User: The target is a YopX protein domain-containing protein from Flavobacteriales, possibly one domain of a longer chain. The binder is an antibody Fv, and residues are numbered straight along each chain.
Target sequence: MTVHDLVGSYSIEGSNQEESSLPTYHGILTLSVDENNRIIAQWMIGEHQQNGTGFYKDQILVINFNYEGEDHTIYKGVAVYRCLNKDVLDGFWSEKHGNPLYLGSEYCERIQHSKILN
Starting heavy and light chains: VH: QVQLVQSGAEVKKPGASVKVSCRASGYNVGLSGLSWVRQAPGQGLEWMGWIFPAVGYADYSQKLQGRVTMTTDTSTNTVYMELRTLQSDDTAVYYCARGVGDSDTPDSPTLMNVWGQGTTVTVSS VL: DVVMTQSPLSLPVTLGQPASISCRSSQSVRYRPVYIILNWFQQGPGQSPRRLIYKASNRASGVPDRFSGSGSGTDFTLKISRVEAEDVGVYYCMQILFFPHTFGGGTKVEIK

The two are predicted to dock like this:
Amino acid sequence: MTVHDLVGSYSIEGSNQEESSLPTYHGILTLSVDENNRIIAQWMIGEHQQNGTGFYKDQILVINFNYEGEDHTIYKGVAVYRCLNKDVLDGFWSEKHGNPLYLGSEYCERIQHSKILN
Amino acid sequence: QVQLVQSGAEVKKPGASVKVSCRASGYNVGLSGLSWVRQAPGQGLEWMGWIFPAVGYADYSQKLQGRVTMTTDTSTNTVYMELRTLQSDDTAVYYCARGVGDSDTPDSPTLMNVWGQGTTVTVSS
Amino acid sequence: DVVMTQSPLSLPVTLGQPASISCRSSQSVRYRPVYIILNWFQQGPGQSPRRLIYKASNRASGVPDRFSGSGSGTDFTLKISRVEAEDVGVYYCMQILFFPHTFGGGTKVEIK
């Protein structure tokens, strides 16, 4: 399996860096590759869009992300997904200012485009 | 300017189905998505689910799972919501709504700053 | 489901006076340390809803500055500094982080 096999969009069911994994958030993860075969990622969670860049090797997808806070502080984090196959990503994440005792989670399934066409 | 125009009022019997249309102008429904919300007479708003056609994604409130289907027709720039096995408590005004982002929010089906005019569905025996 | 509880259910106000509406979520509606995914909507009589506030405290485009939102991860407030006749209607908070997305029960604002 190559990095190109991961290209596409995935539904997300995830949880925050907290003791409880419930309730879950839902969203969409979109993966593409750049001209150097690096991963480009975009998350849509609620009305928030987040971007990241990363790499794939040996069934492990690693994506670094950052975002800007109210005081223009740059917040950084990492998401790591085990690619069970090209259609299922089982992952966790942590960001620098979250509680390091807990991991966020993100379980992702490839979206089948034809299912919503009329 | 983004606008959403919904189909007209419907009267249905219990057990029937209804398919409400939401025609968009000012954007392409294939590139962004929207939500459906309903409101029973004299009651509050209830979120039904959302569709994001660009990626082929739809997801529904668990209460309605199995009875609702949301689809698109990009040739007519229209989104549909079909509710099956209607009961009297499905009597409501049905709204489609989507987001048009501003300076610090992207377009999103959950932003819901553009609403259709509503479609009244009455289920009576 | 995340339950959104509004109070009061009915709010009679005098024109020109302030109004305050409370919304409490059963879970913190925070994504990352920075983002609170909570919106406020207004529905006038016989009208479609319109968005007033997003991310707890940001006024939507075209919303008068007499409307303000505030709050933390579970407790939120919508304030109208001086109520005008056009402000009558039902106000809803809504969390848009956790699935399914849920509205509060509504607060009916009316002129007494």
What does the site look like?

Advisor: It is mostly strand surface, with Tyr25, Ile28, Met44, Tyr67 and Trp93 offering nonpolar and aromatic area. Loops add Asn16, Thr24 and acidic Glu47, and the tail from Ile111 to Asn118 lines one edge. In the starting model, heavy-chain CDR-H2 lies near Ile28 and the tail, while light-chain CDR-L1 and CDR-L3 cover Tyr25 and Tyr67. All structures and rankings here are computed; nobody has measured binding.

User: Take heavy-chain V55D with light-chain Y31I/N39H. What changes?

Advisor: In the baseline, heavy-chain Val55 in CDR-H2 touches target Ser9 and Ile111. In CDR-L1, light-chain Tyr31 rests against target Tyr25, Ile45 and His48, and Asn39 hydrogen-bonds to Glu47. The combination is predicted to be severely damaging, so the baseline stays. The model gives no dependable placement for the new side chains, so contacts cannot explain the drop. Putting a charge beside Ile111 may contribute.

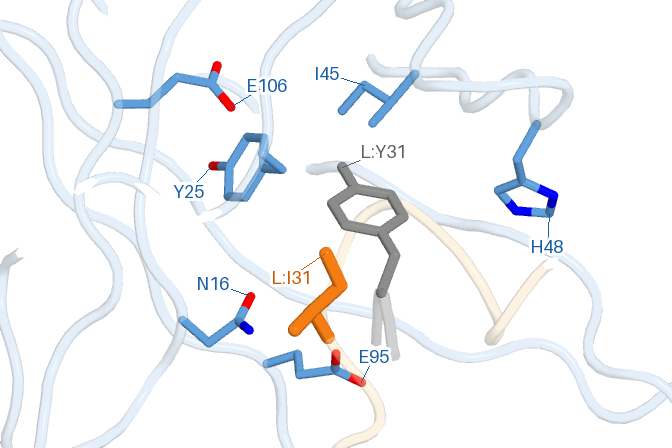
Light-chain Y31I near target Asn16, Tyr25, Ile45, His48, Glu95 and Glu106, with the old side chain gray, the new one orange and the target blue. Dashes in these pictures mark polar contacts in a single prediction; some don't hold up in repeat predictions, and the text doesn't count them.

User: And heavy-chain V55W with light-chain Y31W/F98I?

Advisor: Light-chain Phe98, in CDR-L3, touches target Pro23, Thr24 and Tyr25; the other two positions are as before. Predicted binding is greatly reduced, and the baseline is kept. Yet heavy-chain Trp55 reaches Ile28, Thr30, Gln42, Trp43 and Met44, and light-chain Trp31 keeps its old neighbors and adds Gln50. Ile98 retains only Thr24. The contacts don't account for so large a loss; tryptophan's bulk at heavy-chain 55 is one possible cause.

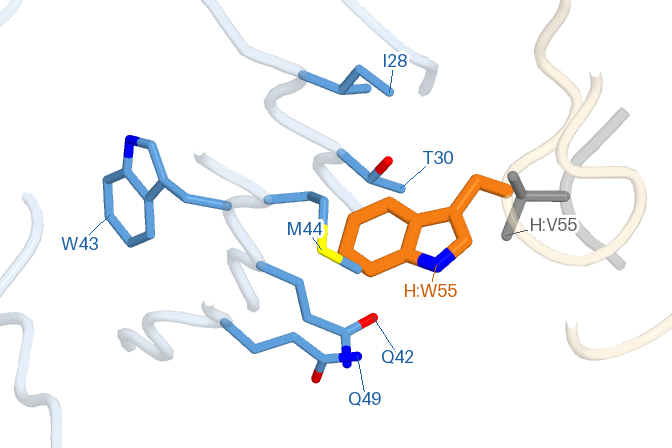
Heavy-chain V55W near target Ile28, Thr30, Gln42, Trp43, Met44 and Gln49, with the old binder laid onto the new pose.

User: What about heavy-chain P106D with light-chain Y35H/F99L?

Advisor: Heavy-chain Pro106 in CDR-H3 only grazes target Gln49. Light-chain Tyr35 lies on His48 and Tyr67, while Phe99 touches His26 and pairs backbone-to-backbone with Thr24. The variant is predicted to be tolerated, with no real change, so it is not carried forward. Asp106 and His35 each hydrogen-bond to target His48; Leu99 keeps His26 but loses the Thr24 pairing. The new polar contacts may offset that loss.

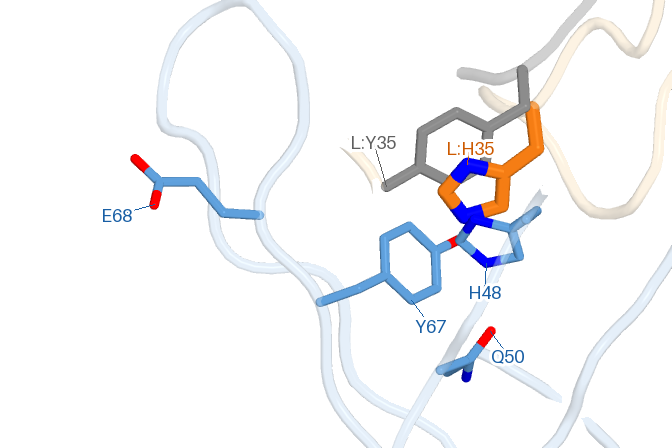
Light-chain Y35H near target His48, Gln50, Tyr67 and Glu68.

User: Try heavy-chain F52T with light-chain Y54R/F99N.

Advisor: Heavy-chain Phe52 in CDR-H2 lies on target Ile28, light-chain framework Tyr54 skims Glu47, and Phe99 is as before. Predicted binding is essentially unchanged, and the baseline stands. Thr52 has only marginal contact with Ile28 and Ile116, and Asn99 keeps His26 without the Thr24 pairing. Arg54 forms a salt bridge with Glu47, an opposite-charge contact that may compensate.

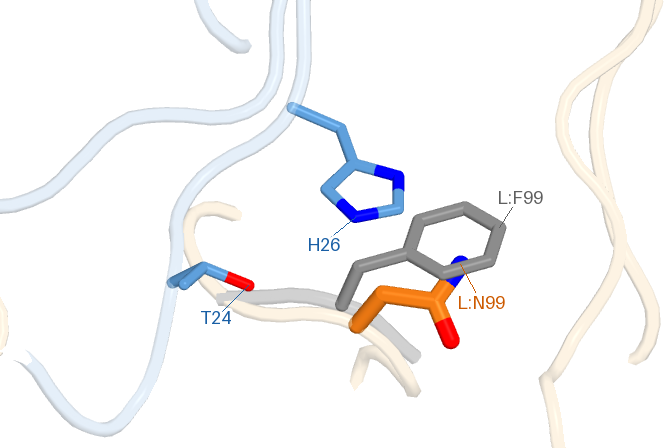
Light-chain F99N near target Thr24 and His26.

User: How about heavy-chain I51L/V55M with light-chain Y54K?

Advisor: Heavy-chain Ile51 touches target Ile116, next to Val55's contacts with Ser9 and Ile111; light-chain Tyr54 still skims Glu47. This variant ranks worse than the baseline, which is retained. Leu51 has no steady target contact, Met55 exchanges Ile111 for Ile28, and Lys54 gains little at Glu47. Lost nonpolar contact with the tail may be part of the cost, though the three substitutions aren't separated.

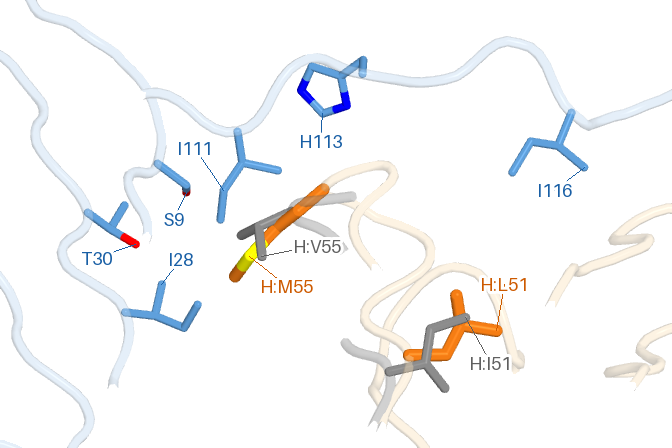
Heavy-chain V55M and I51L near target Ser9, Ile28, Thr30, Ile111, His113 and Ile116.

User: Now heavy-chain Y57V with light-chain Y31K/F99R?

Advisor: Heavy-chain Tyr57, in CDR-H2, spans target Ser11, Ile28 and Ile111. Light-chain Tyr31 and Phe99 have the contacts already described. Together, the substitutions are computed to be highly unfavorable, and the baseline remains. Again, no reliable placement emerges for the replacements. Losing three aromatic rings while adding two positive charges could plausibly hurt, but no single substitution can be blamed.

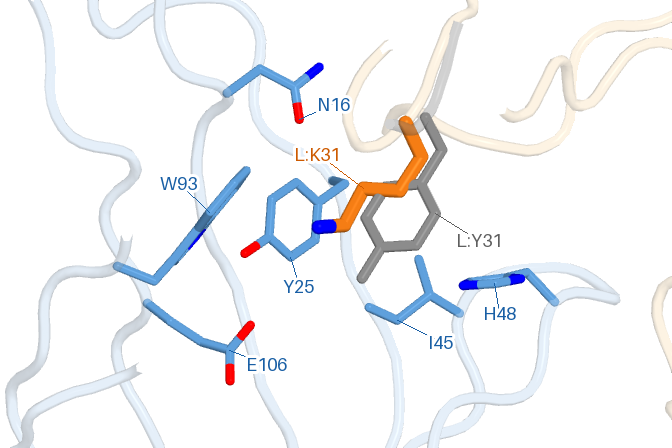
Light-chain Y31K near target Asn16, Tyr25, Ile45, His48, Trp93 and Glu106.

User: What if light-chain Y31F is made alone?

Advisor: That removes just the hydroxyl from a ring resting on target Tyr25, Ile45 and His48. The modelled interaction is about as strong as before, so the baseline is not replaced. Phe31 keeps all three contacts, which suggests that the ring matters more than the hydroxyl.

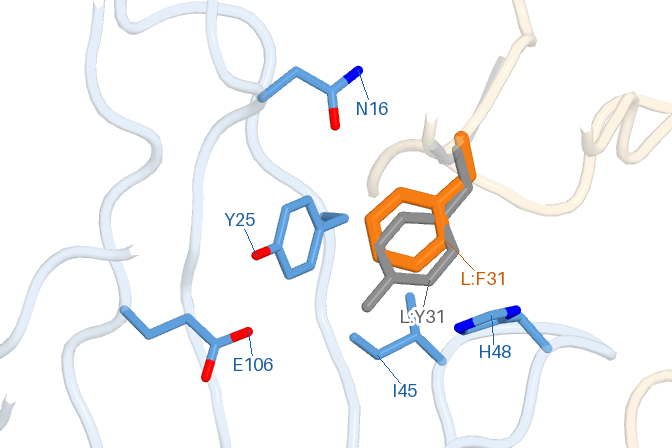
Light-chain Y31F near target Asn16, Tyr25, Ile45, His48 and Glu106.

User: And heavy-chain D59N with light-chain Y54W/K55Y?

Advisor: Heavy-chain Asp59 in CDR-H2 hydrogen-bonds to target His26. Light-chain Lys55 in CDR-L2 lies against Glu47, which Tyr54 skims. Predicted binding is reduced, and the baseline stays. Asn59 and Trp54 make no steady contact, though Tyr55's side chain hydrogen-bonds to the backbone of Gly46 and His48. Removing lysine's positive charge near Glu47 may contribute.

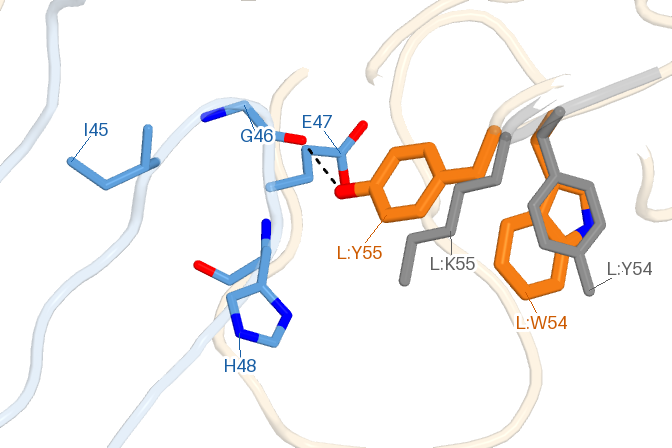
Light-chain K55Y and Y54W near target Ile45, Gly46, Glu47 and His48.

User: Consider light-chain P33F by itself.

Advisor: Pro33 in CDR-L1 touches target Glu95 and His97. The substitution is predicted to be advantageous, and this variant becomes the baseline. Phe33 contacts Tyr75 and His97, while its backbone hydrogen-bonds to Tyr67 and Glu95. The larger aromatic side chain probably suits this surface better.

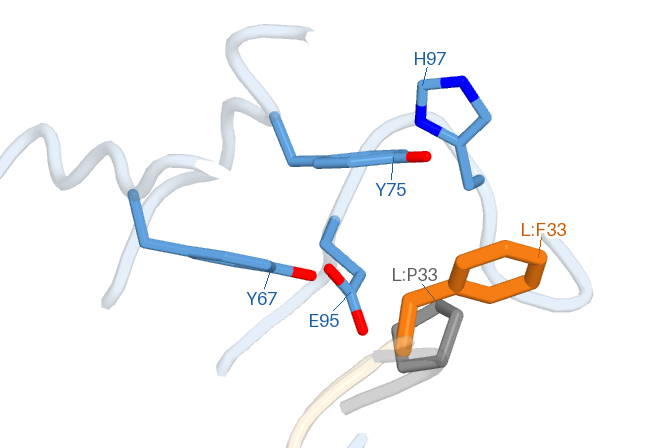
Light-chain P33F near target Tyr67, Tyr75, Glu95 and His97.

User: On that baseline, what do heavy-chain P106E and light-chain Y31F/V34G do?

Advisor: Heavy-chain Pro106 has no steady contact here. Light-chain Tyr31 holds its usual three neighbors, and Val34 touches target Tyr67 and Tyr75. The variant ranks better and is carried forward as the new baseline. Glu106 still touches nothing steadily, Phe31 adds Trp93, and Gly34 gives up its contacts. Light-chain Phe33 now also reaches Phe65 and Asn66; the smaller glycine may give it room, but the gain belongs to the set.

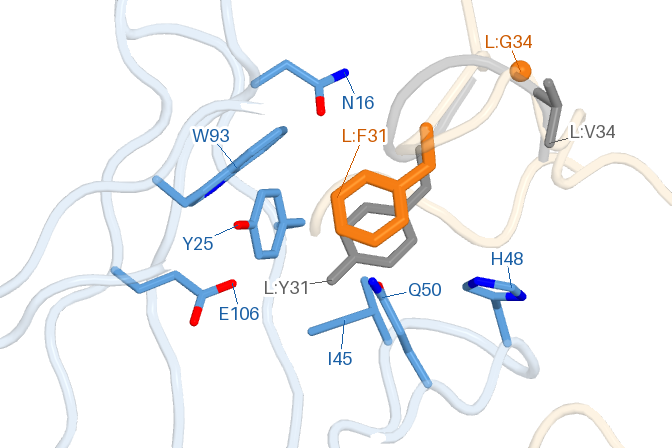
Light-chain Y31F and V34G near target Asn16, Tyr25, Ile45, His48, Gln50, Trp93 and Glu106.

User: Next, heavy-chain D102F with light-chain Y35H/F98Y?

Advisor: Heavy-chain Asp102 in CDR-H3 has no steady contact. Light-chain Tyr35 touches target His48 and Tyr67, and Phe98 touches Pro23 and Thr24. The modelled interaction gets stronger, making this the baseline. Phe102 covers Gln42, Trp43 and Met44; His35 keeps Tyr67; Tyr98 hydrogen-bonds to Asn16 and also touches Pro23, Thr24 and Tyr25. Added aromatic contact is a likely contributor, though the shares are unknown.

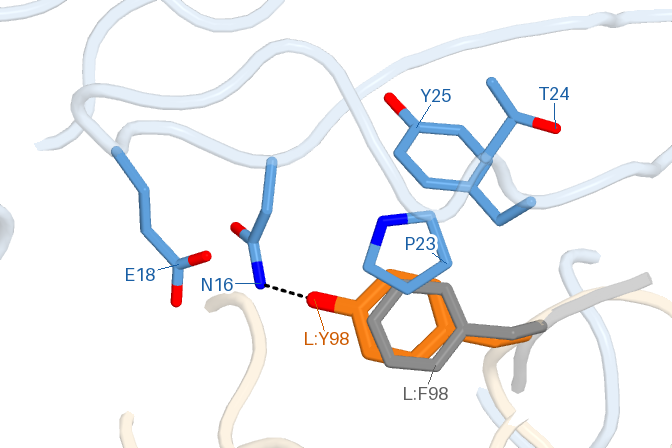
Light-chain F98Y near target Asn16, Glu18, Pro23, Thr24 and Tyr25.

User: What of heavy-chain L111I with light-chain F31S/L97W?

Advisor: Heavy-chain Leu111 in CDR-H3 touches target Glu47. Light-chain Phe31 meets Asn16, Tyr25, Ile45, His48 and Trp93, while Leu97 makes only marginal contacts nearby. The combination is predicted to be damaging, so the baseline holds. Ile111 keeps Glu47 and Trp97 gains a hydrogen bond to Asn16, but Ser31 has no steady contact. Losing the ring at 31 is a plausible reason.

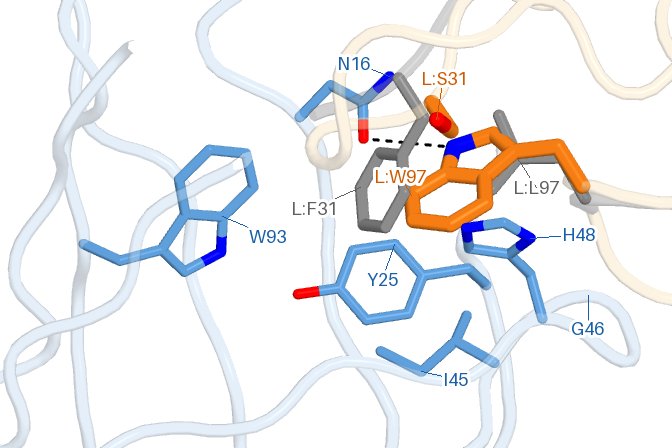
Light-chain L97W and F31S near target Asn16, Tyr25, Ile45, Gly46, His48 and Trp93.

User: And heavy-chain F102L alone?

Advisor: Phe102 lies across target Gln42, Trp43 and Met44. The change is computed to be neutral, and the baseline keeps phenylalanine. Leu102 retains only Met44, so nonpolar character may suffice here without a ring.

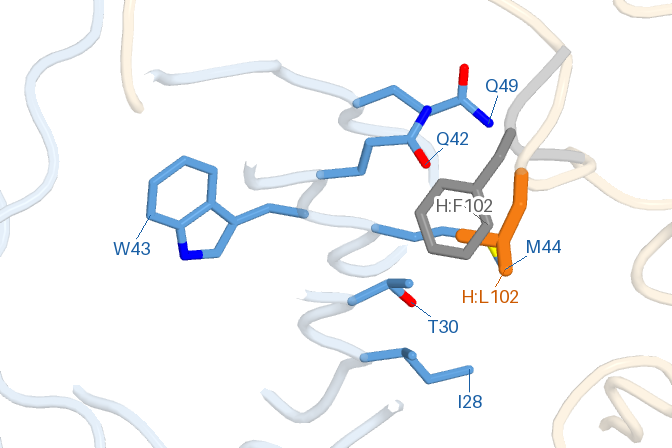
Heavy-chain F102L near target Ile28, Thr30, Gln42, Trp43, Met44 and Gln49.

User: How do heavy-chain P109D and light-chain F33P/I37M fare?

Advisor: Heavy-chain Pro109 touches target Glu47. Light-chain Phe33 spans His48, Gln50, Phe65, Asn66, Tyr67 and Tyr75, with a backbone hydrogen bond to Glu95; Ile37 hardly meets the target. The variant ranks worse, leaving the baseline in place. Asp109 makes no steady contact, Pro33 touches just Glu95 and His97, and Met37 gains Ile45, Gly46 and His48. The lost aromatic surface at 33 and an acid placed near Glu47 may both contribute.

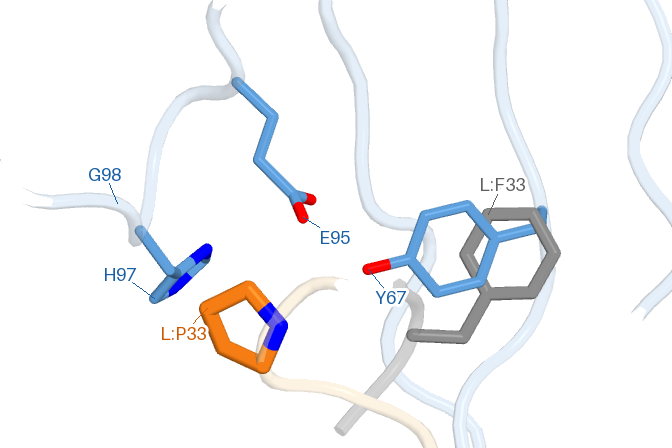
Light-chain F33P near target Tyr67, Glu95, His97 and Gly98, with the old binder laid onto the new pose.

User: Which design is best overall, and what does this target want?

Advisor: The best is the baseline carrying heavy-chain D102F/P106E and light-chain Y31F/P33F/V34G/Y35H/F98Y. It is predicted to bind far better than the start.
Final heavy and light chains: VH: QVQLVQSGAEVKKPGASVKVSCRASGYNVGLSGLSWVRQAPGQGLEWMGWIFPAVGYADYSQKLQGRVTMTTDTSTNTVYMELRTLQSDDTAVYYCARGVGFSDTEDSPTLMNVWGQGTTVTVSS VL: DVVMTQSPLSLPVTLGQPASISCRSSQSVRFRFGHIILNWFQQGPGQSPRRLIYKASNRASGVPDRFSGSGSGTDFTLKISRVEAEDVGVYYCMQILYFPHTFGGGTKVEIK

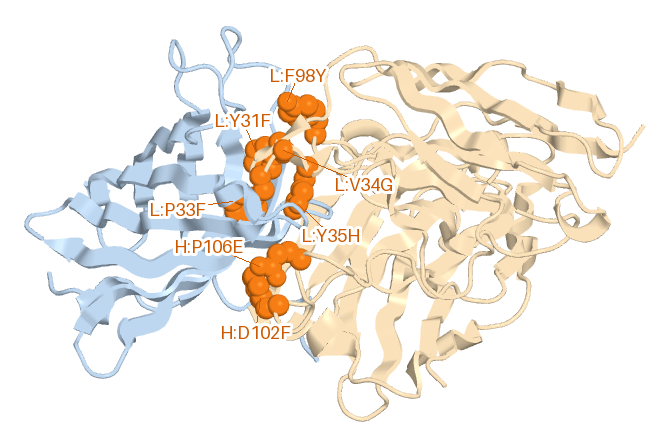
The whole final complex, with the target pale blue, the binder pale orange and the side chains that differ from the start shown as orange spheres.

The predictions favor an aromatic light-chain core. Phenylalanine at 33 has the clearest support, because it improved the prediction alone. At 31, phenylalanine and tyrosine are interchangeable in the one isolated test; isoleucine, lysine, serine and even tryptophan appear only in losing combinations. Tyrosine at 98 and histidine at 35 belong to a winning set, so their separate value is unproven. Position 99 seems more permissive, though arginine there appears in a losing set.

On the heavy chain, the predictions favor keeping Ile51, Val55 and Tyr57 against Ile28 and the tail, and Asp59 near His26. Aspartate, tryptophan and methionine at 55 all sit in losing sets. At 102, a nonpolar side chain facing Met44 seems enough. Around acidic Glu47, the safer course is to keep light-chain Asn39 and Lys55 and avoid an acid at heavy-chain 109, though none of these was tested alone.